# Fitting a minibinder to a helix-turn-helix regulator

The starting design is a 71-residue minibinder that lies against a helix-turn-helix transcriptional regulator from Lachnospiraceae.

Target: MAFAEINIQEIIQEKKNNSEEFYNTWKKSEDEYRLIAEMIELRKQKGISQTQLARTIGNRQQVISRIEKKENSPSLKMFCCILDSLGYELKIVKKN

Starting design: SFASLFRSEEEFERFLAYLQRGESDAARAYRRAVRRGEITSNEEALRFLVEKFADNPEIIFRAYIAFVSAQ

This is the structural model for those sequences.
């Protein structure tokens, strides 16, 4: 099977009797982690340190560090501030 | 369909290389499976990690964030 054809949901169903609940939990976590990973990559791509980012949004480096390590979840307001400082904004799109 | 956490097979391969060097629960489990000849492809590696940590997927997700942070 080609790597691109792998289906996490099917693997979980093969493993778990109550697979729909496990998959939904897995998917929600995956989406959040992917967004944080994208934020980290964008910050690094622009050459912005955690300290510089924190300073721009009026916060401490430790706050950024904890968000990037997934030790704390940012509020929506905080996440929007971070993205704005990086030149990005949130957009709601319809699922297919 | 492909798991959305890994955006490409190349990113996944870099993640596996990162796990080879790590000390997390995910890293140790992966290295053991490789040593025993249980993983011979990227597909088998992904299936192993999902199956092994299905009950606590945060272990994989935290390893992924650490990997991204280290790049």
């Amino acid at each position: 099977m080609a790597f691109a054809e792998i289906n996490i949901q099917e693997i979980i169903q093969e493993k778990k009797n109550n697979s729909e609940e496990f998959y939904n939990t897995w998917k929600k976590s995956e989406d959040e982690y992917r967004l944080i990973a994208e934020m980290i990559e964008l910050r690094k791509q622009k050459g912005i340190s955690q300290t510089q980012l924190a300073r721009t949004i009026g916060n401490r480096q430790q706050v950024i560090s904890r968000i990037e390590k997934k030790e704390n979840s940012p509020s929506l307001k905080m996440f929007c501030c971070i993205l704005d400082s990086l030149g990005y904004e949130l957009k709601i799109v319809k699922k297919n | 369909s492909f798991a959305s956490l890994f955006r490409s097979e190349e990113e996944f391969e870099r993640f596996l290389a990162y796990l080879q060097r790590g000390e997390s629960d995910a890293a140790r489990a992966y290295r053991r499976a490789v040593r025993r000849g249980e993983i011979t492809s990227n597909e088998e590696a992904l299936r192993f990690l999902v199956e092994k940590f299905a009950d606590n997927p945060e272990i994989i997700f935290r390893a992924y964030i650490a990997f991204v942070s280290a790049q």

The binder's helix 4 runs along the target from Trp26 to Lys44, while its helix 3 covers a hydrophobic patch formed by target Phe3, Ile6, Ile8 and Ile11. Its N-terminal loop hydrogen-bonds to target Glu30, and its helix 1 meets target Phe3. Every structure and binding outcome described here is a computational prediction, not a measurement.

## The N-terminal loop and helix 4

Trial 1 makes L5Q in the binder's loop, where Leu5 rests against target Glu30 and hydrogen-bonds to it through the backbone. The variant ranks worse and cannot be placed reliably on the target. Glutamine could make the same backbone bond, so the nonpolar side chain may be what matters.

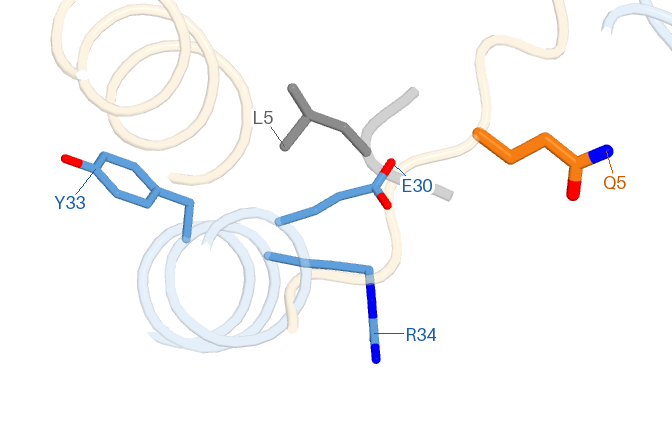
L5Q overlaid on the earlier pose, with the old side chain gray, the new one orange, and target Glu30, Tyr33 and Arg34 blue. These views use one predicted model apiece and draw its polar contacts as dashes; some don't hold up in repeat predictions, and the text doesn't count them.

Trial 2, F61P, replaces a helix 4 ring that lies against target Trp26, Ser29, Glu30 and Tyr33. Predicted affinity decreases sharply, and no dependable pose emerges. Proline lacks both the aromatic surface and the backbone NH, so it probably disturbs packing and helix together.

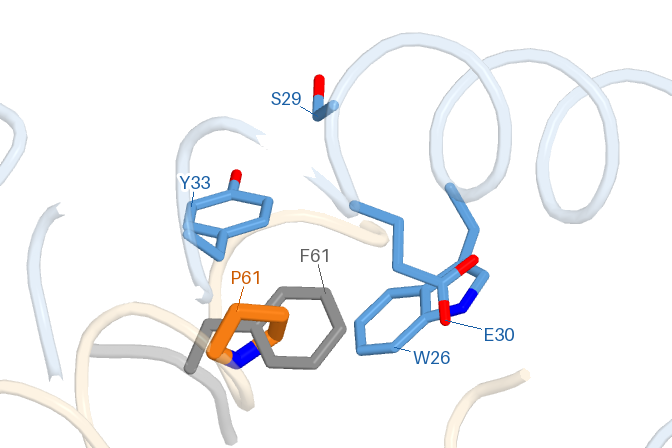
F61P with target Trp26, Ser29, Glu30 and Tyr33.

## The helical faces

In trial 3, E43Y changes a helix 3 glutamate that touches target Met1 and Ile6. Predicted affinity is about the same, and the change is not kept. Tyrosine retains only the Ile6 contact, and binder Ser4 loses its backbone bond to target Glu30. The ring seems to add little.

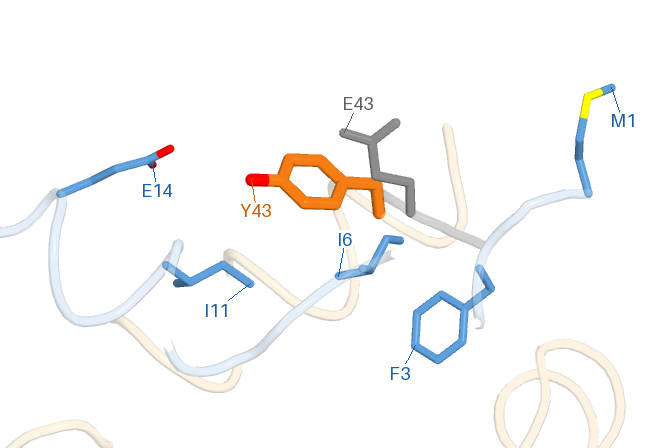
E43Y with target Met1, Phe3, Ile6, Ile11 and Glu14.

Trial 4, E9R+F61H, alters binder Glu9, which touches target Phe3, and the ring beside target Trp26 and Tyr33. The predicted effect is negative, and the binder's placement is uncertain. The smaller, more polar histidine may suit that site poorly, but either change could be responsible.

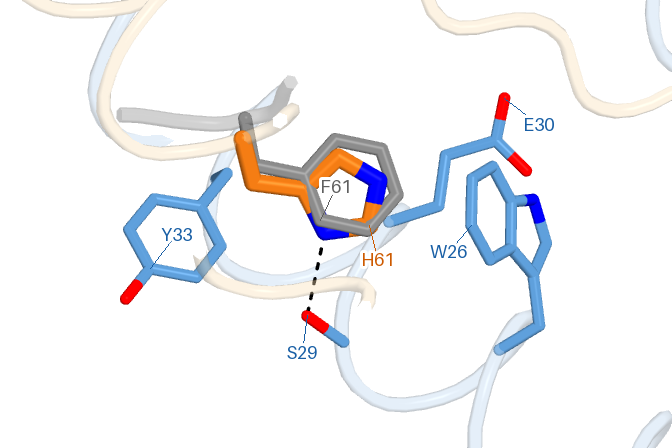
F61H with target Trp26, Ser29, Glu30 and Tyr33.

Trial 5, F53M+Q71S, replaces residues that only graze target Trp26 and Lys44, respectively. The pair is predicted to impair binding and gives no trustworthy pose. Such marginal contacts do not explain the result.

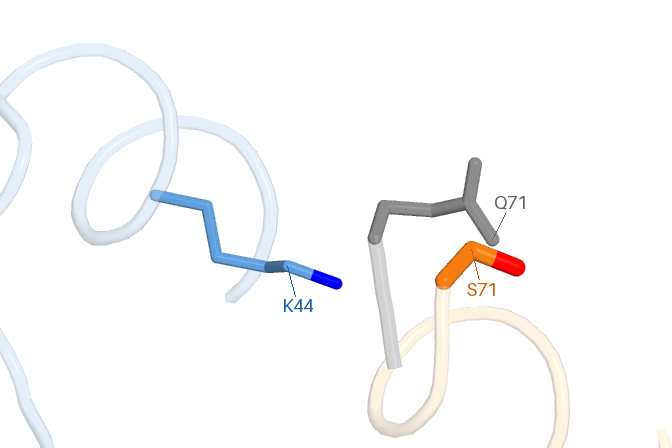
Q71S with target Lys44.

## The loops and their neighbours

Trial 6 makes A3F at a loop alanine that touches target Ile8. This is predicted to improve binding and becomes the best design so far. Binder Phe3 reaches target Ile8, Trp26 and Glu30, and its backbone pairs with that of target Ile6. The backbone of binder Ala54 gains a hydrogen bond to target Trp26, although binder Arg47 loses its salt bridge to target Glu14. The ring probably helps by spanning two target helices.

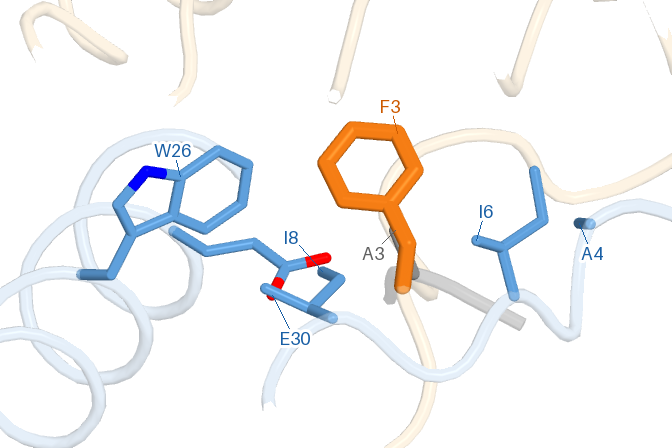
A3F with target Ala4, Ile6, Ile8, Trp26 and Glu30.

Trial 7 is S4N+E9I. Binder Ser4 bonds to target Glu30 and Arg34 through its backbone and to Glu30 through its hydroxyl, while binder Glu9 touches target Phe3. Predicted affinity is lower. Isoleucine preserves the Phe3 contact, but asparagine keeps only the backbone bond to Glu30, and the salt bridge from binder Asp55 to target Lys16 disappears. The thinner polar network is a plausible cause, though the changes are not separated.

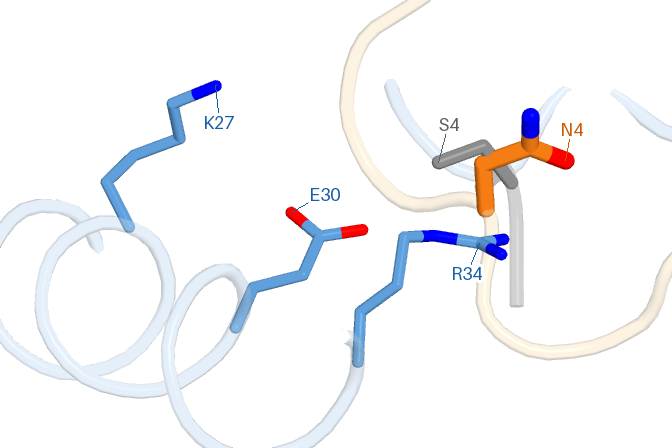
S4N with target Lys27, Glu30 and Arg34.

Trial 8 combines R7N+A54R. Binder Arg7 forms a salt bridge with target Glu41 while lying near the like-charged Arg34, and binder Ala54 contacts target Lys15 and Trp26. The variant ranks far worse, with no reliable pose. Removing the salt bridge could be costly, as could placing a positive charge beside a target lysine.

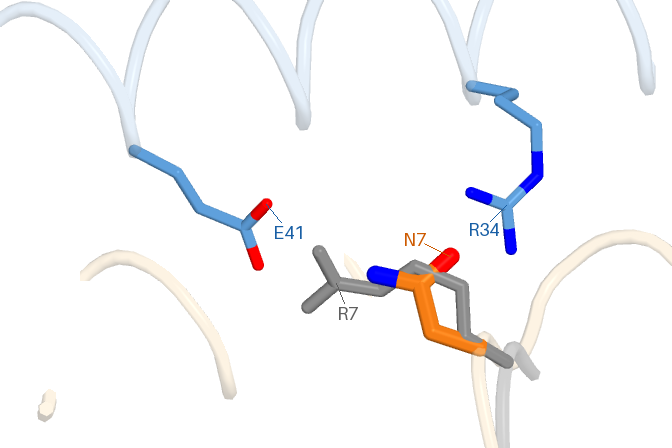
R7N overlaid on the earlier pose, with target Arg34 and Glu41.

Trial 9, F2R+F61H, replaces two binder rings, one against target Glu5 and Ile6, the other beside target Trp26 and Tyr33. The predicted effect is negative. Histidine keeps the old neighbours and adds a hydrogen bond to target Ser29, but arginine merely brushes target Asn7 and Gln9, and binder Ser4 loses its side-chain bond to target Glu30. Both variants containing F61H rank worse, which casts suspicion on histidine without isolating it.

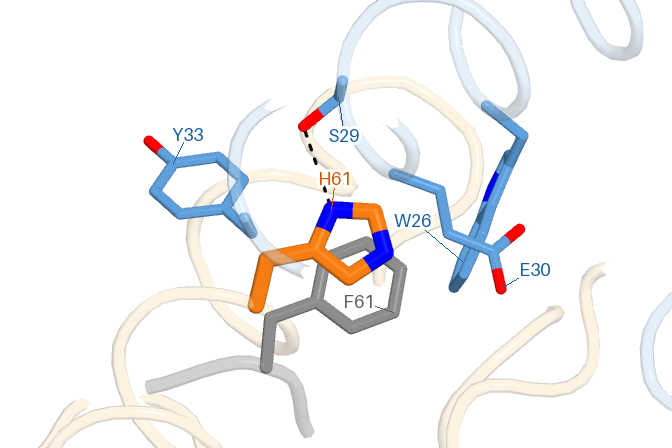
F61H among target Trp26, Ser29, Glu30 and Tyr33.

## Along helix 4

Trial 10 is E43V+I65L. Binder Glu43 now scarcely reaches target Phe3 and Ile6, whereas binder Ile65 sits against target Tyr33, Ile36, Ala37 and Ile40. Predicted affinity increases, and both changes are carried forward. Valine contacts target Met1 and Ile6, and leucine trades target Ile40 for Lys70. Binder Arg47 regains its salt bridge, and binder Tyr64 hydrogen-bonds to target Arg34, though binder Ala54 loses its bond. A better nonpolar fit at either site could explain the gain.

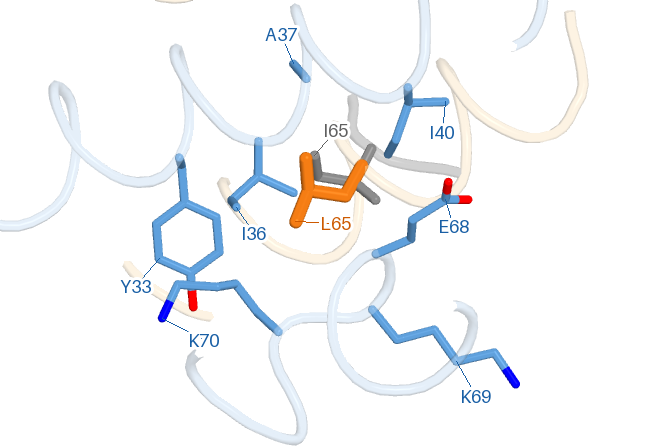
I65L with target Tyr33, Ile36, Ala37, Ile40 and Lys70.

Trial 11, F3A+V68L, removes the loop ring from target Ile8 and Trp26 and enlarges a valine that touches target Ile40 and Glu41. Predicted affinity is much lower. Alanine only skims target Ala4 and Glu5, leucine meets target Ala37 and Glu41, and binder Ser4 and Leu5 lose their hydrogen bonds to target Glu30. Together with trial 6, this suggests that the ring anchors the loop, although V68L may contribute to the loss.

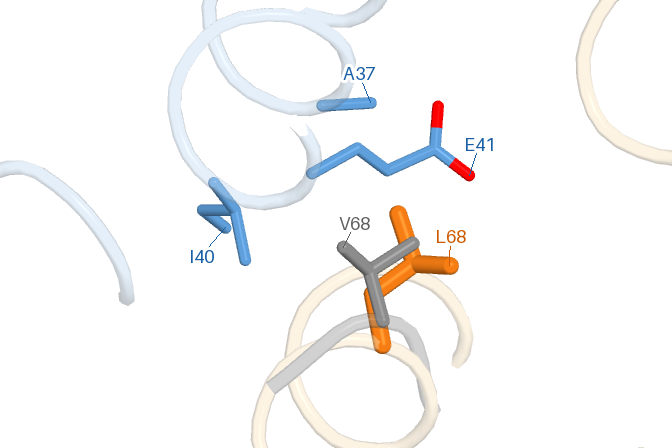
V68L with target Ala37, Ile40 and Glu41.

Trial 12 makes F61L alone, at the ring contacting target Trp26, Ser29, Glu30 and Tyr33. It ranks worse. Leucine reaches only Ser29 and Tyr33, and the binder's loop loses contacts with target Arg34. Hydrophobicity alone seems insufficient here, with a broad, flat side chain covering the site better.

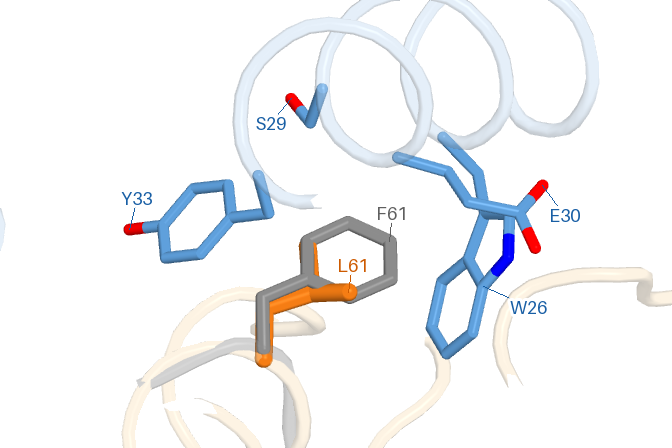
F61L with target Trp26, Ser29, Glu30 and Tyr33.

In trial 13, E58Y replaces a glutamate in glancing contact with target Tyr33. The predicted effect is strongly negative. Tyrosine nevertheless lies against Tyr33 and hydrogen-bonds to target Ser29. Elsewhere, binder Leu5 and Arg62 lose bonds to target Arg34 and Lys70, respectively. The bulky ring may shift the binder, though the contacts do not clearly account for so large a drop.

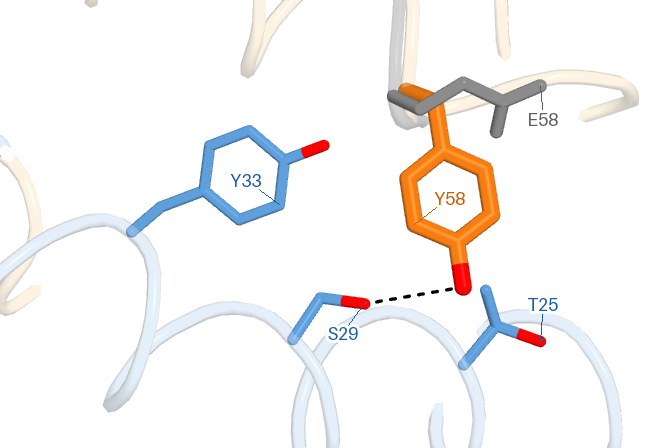
E58Y with target Thr25, Ser29 and Tyr33.

## The target's hydrophobic patches

Trial 14 is E9Q+A54I. Binder Glu9 rests on target Phe3, and binder Ala54 now only grazes target Phe22 and Trp26. Predicted affinity is higher, making this the best design so far. Glutamine keeps the same contact, while isoleucine nestles among target Ile11, Ile12, Lys15 and Phe22. Binder Ser1 and Phe6 also pick up target Tyr23 and Phe3, respectively. Filling the largely nonpolar site with isoleucine is the likelier explanation, but neither change is tested alone.

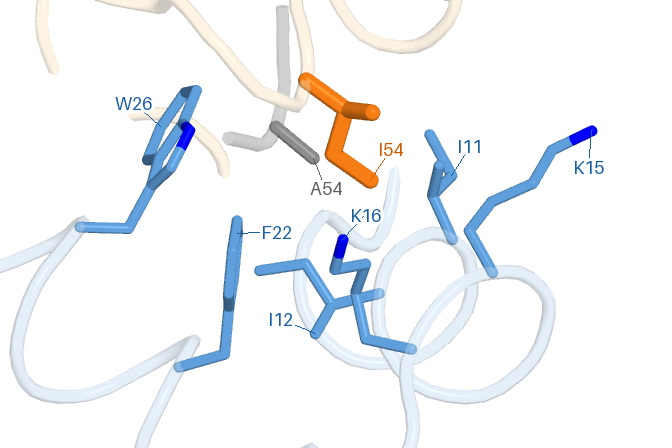
A54I with target Ile11, Ile12, Lys15, Lys16, Phe22 and Trp26.

Trial 15, F3Y+L65R, adds a hydroxyl to the ring against target Ile8, Trp26 and Glu30, and replaces the leucine against target Tyr33, Ile36, Ala37 and Lys70. It is predicted to impair binding severely, leaving the pose unresolved. Arginine brings charge to a mostly hydrophobic surface near a lysine, and the hydroxyl may be hard to bury. Either could be to blame.

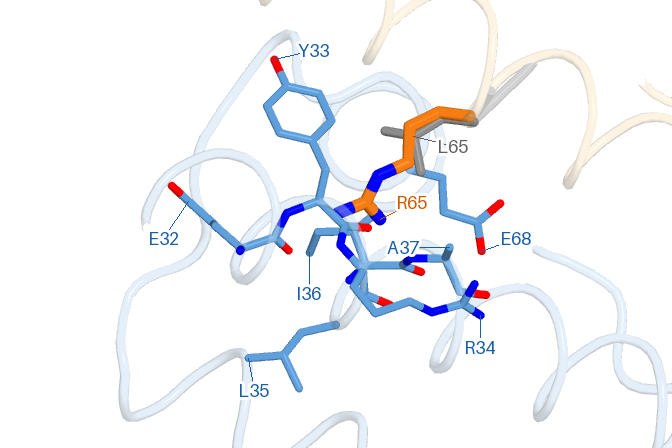
L65R overlaid on the earlier pose, with target residues including Tyr33, Ile36 and Ala37.

Trial 16 makes L46I in helix 3, where leucine contacts target Phe3 and Ile6. The ranking is essentially unchanged, so leucine stays. Isoleucine touches the same two residues, suggesting that this patch tolerates either branching pattern.

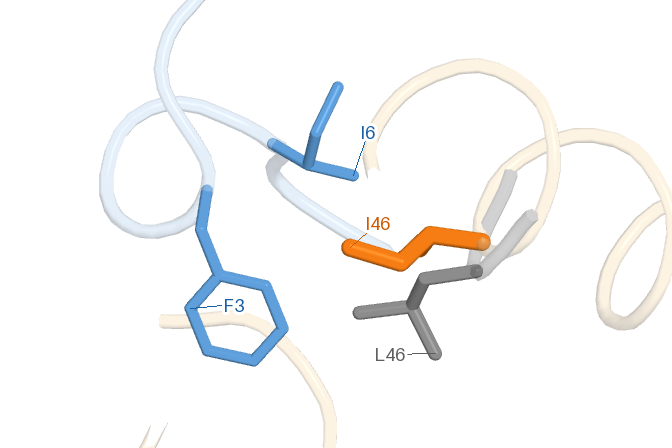
L46I with target Phe3 and Ile6.

## The whole interface

The best design overall comes from trial 14. It carries A3F+E9Q+E43V+A54I+I65L, ranks far better than the start and has a confidently predicted interface.

Final design: SFFSLFRSQEEFERFLAYLQRGESDAARAYRRAVRRGEITSNVEALRFLVEKFIDNPEIIFRAYLAFVSAQ

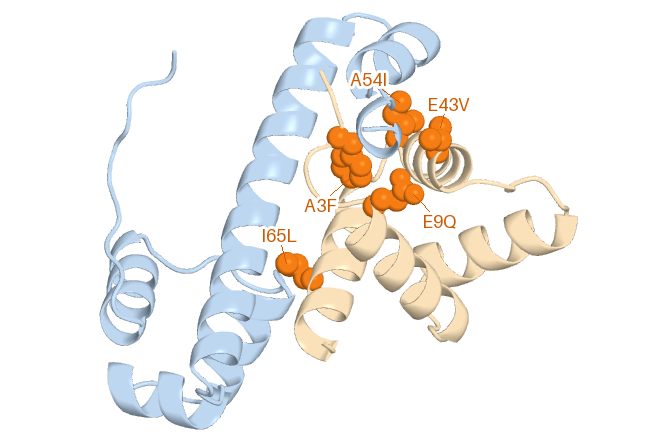
The final complex, with the target pale blue, the binder pale orange and side chains that differ from the start as orange spheres.

Against this target, the predictions favor phenylalanines at binder positions 3 and 61, both lying against target Trp26 and Glu30. They also favor aliphatic side chains on the hydrophobic patches: binder Ile54 by target Ile11 and Phe22, binder Val43 by target Ile6, and binder Leu65 by target Tyr33 and Ile36, although each arrives with a second change. Leucine and isoleucine serve about equally at binder position 46.

Around this packing, the preferred designs retain the hydrogen bonds from binder Ser4 and Leu5 to target Glu30 and the salt bridge from binder Arg7 to target Glu41. Within the binder, the predictions argue against proline or leucine at 61, glutamine at 5 and tyrosine at 58. Less certainly, because the evidence comes from paired changes, they disfavor histidine at 61, tyrosine at 3 and arginine at 2, 54 or 65.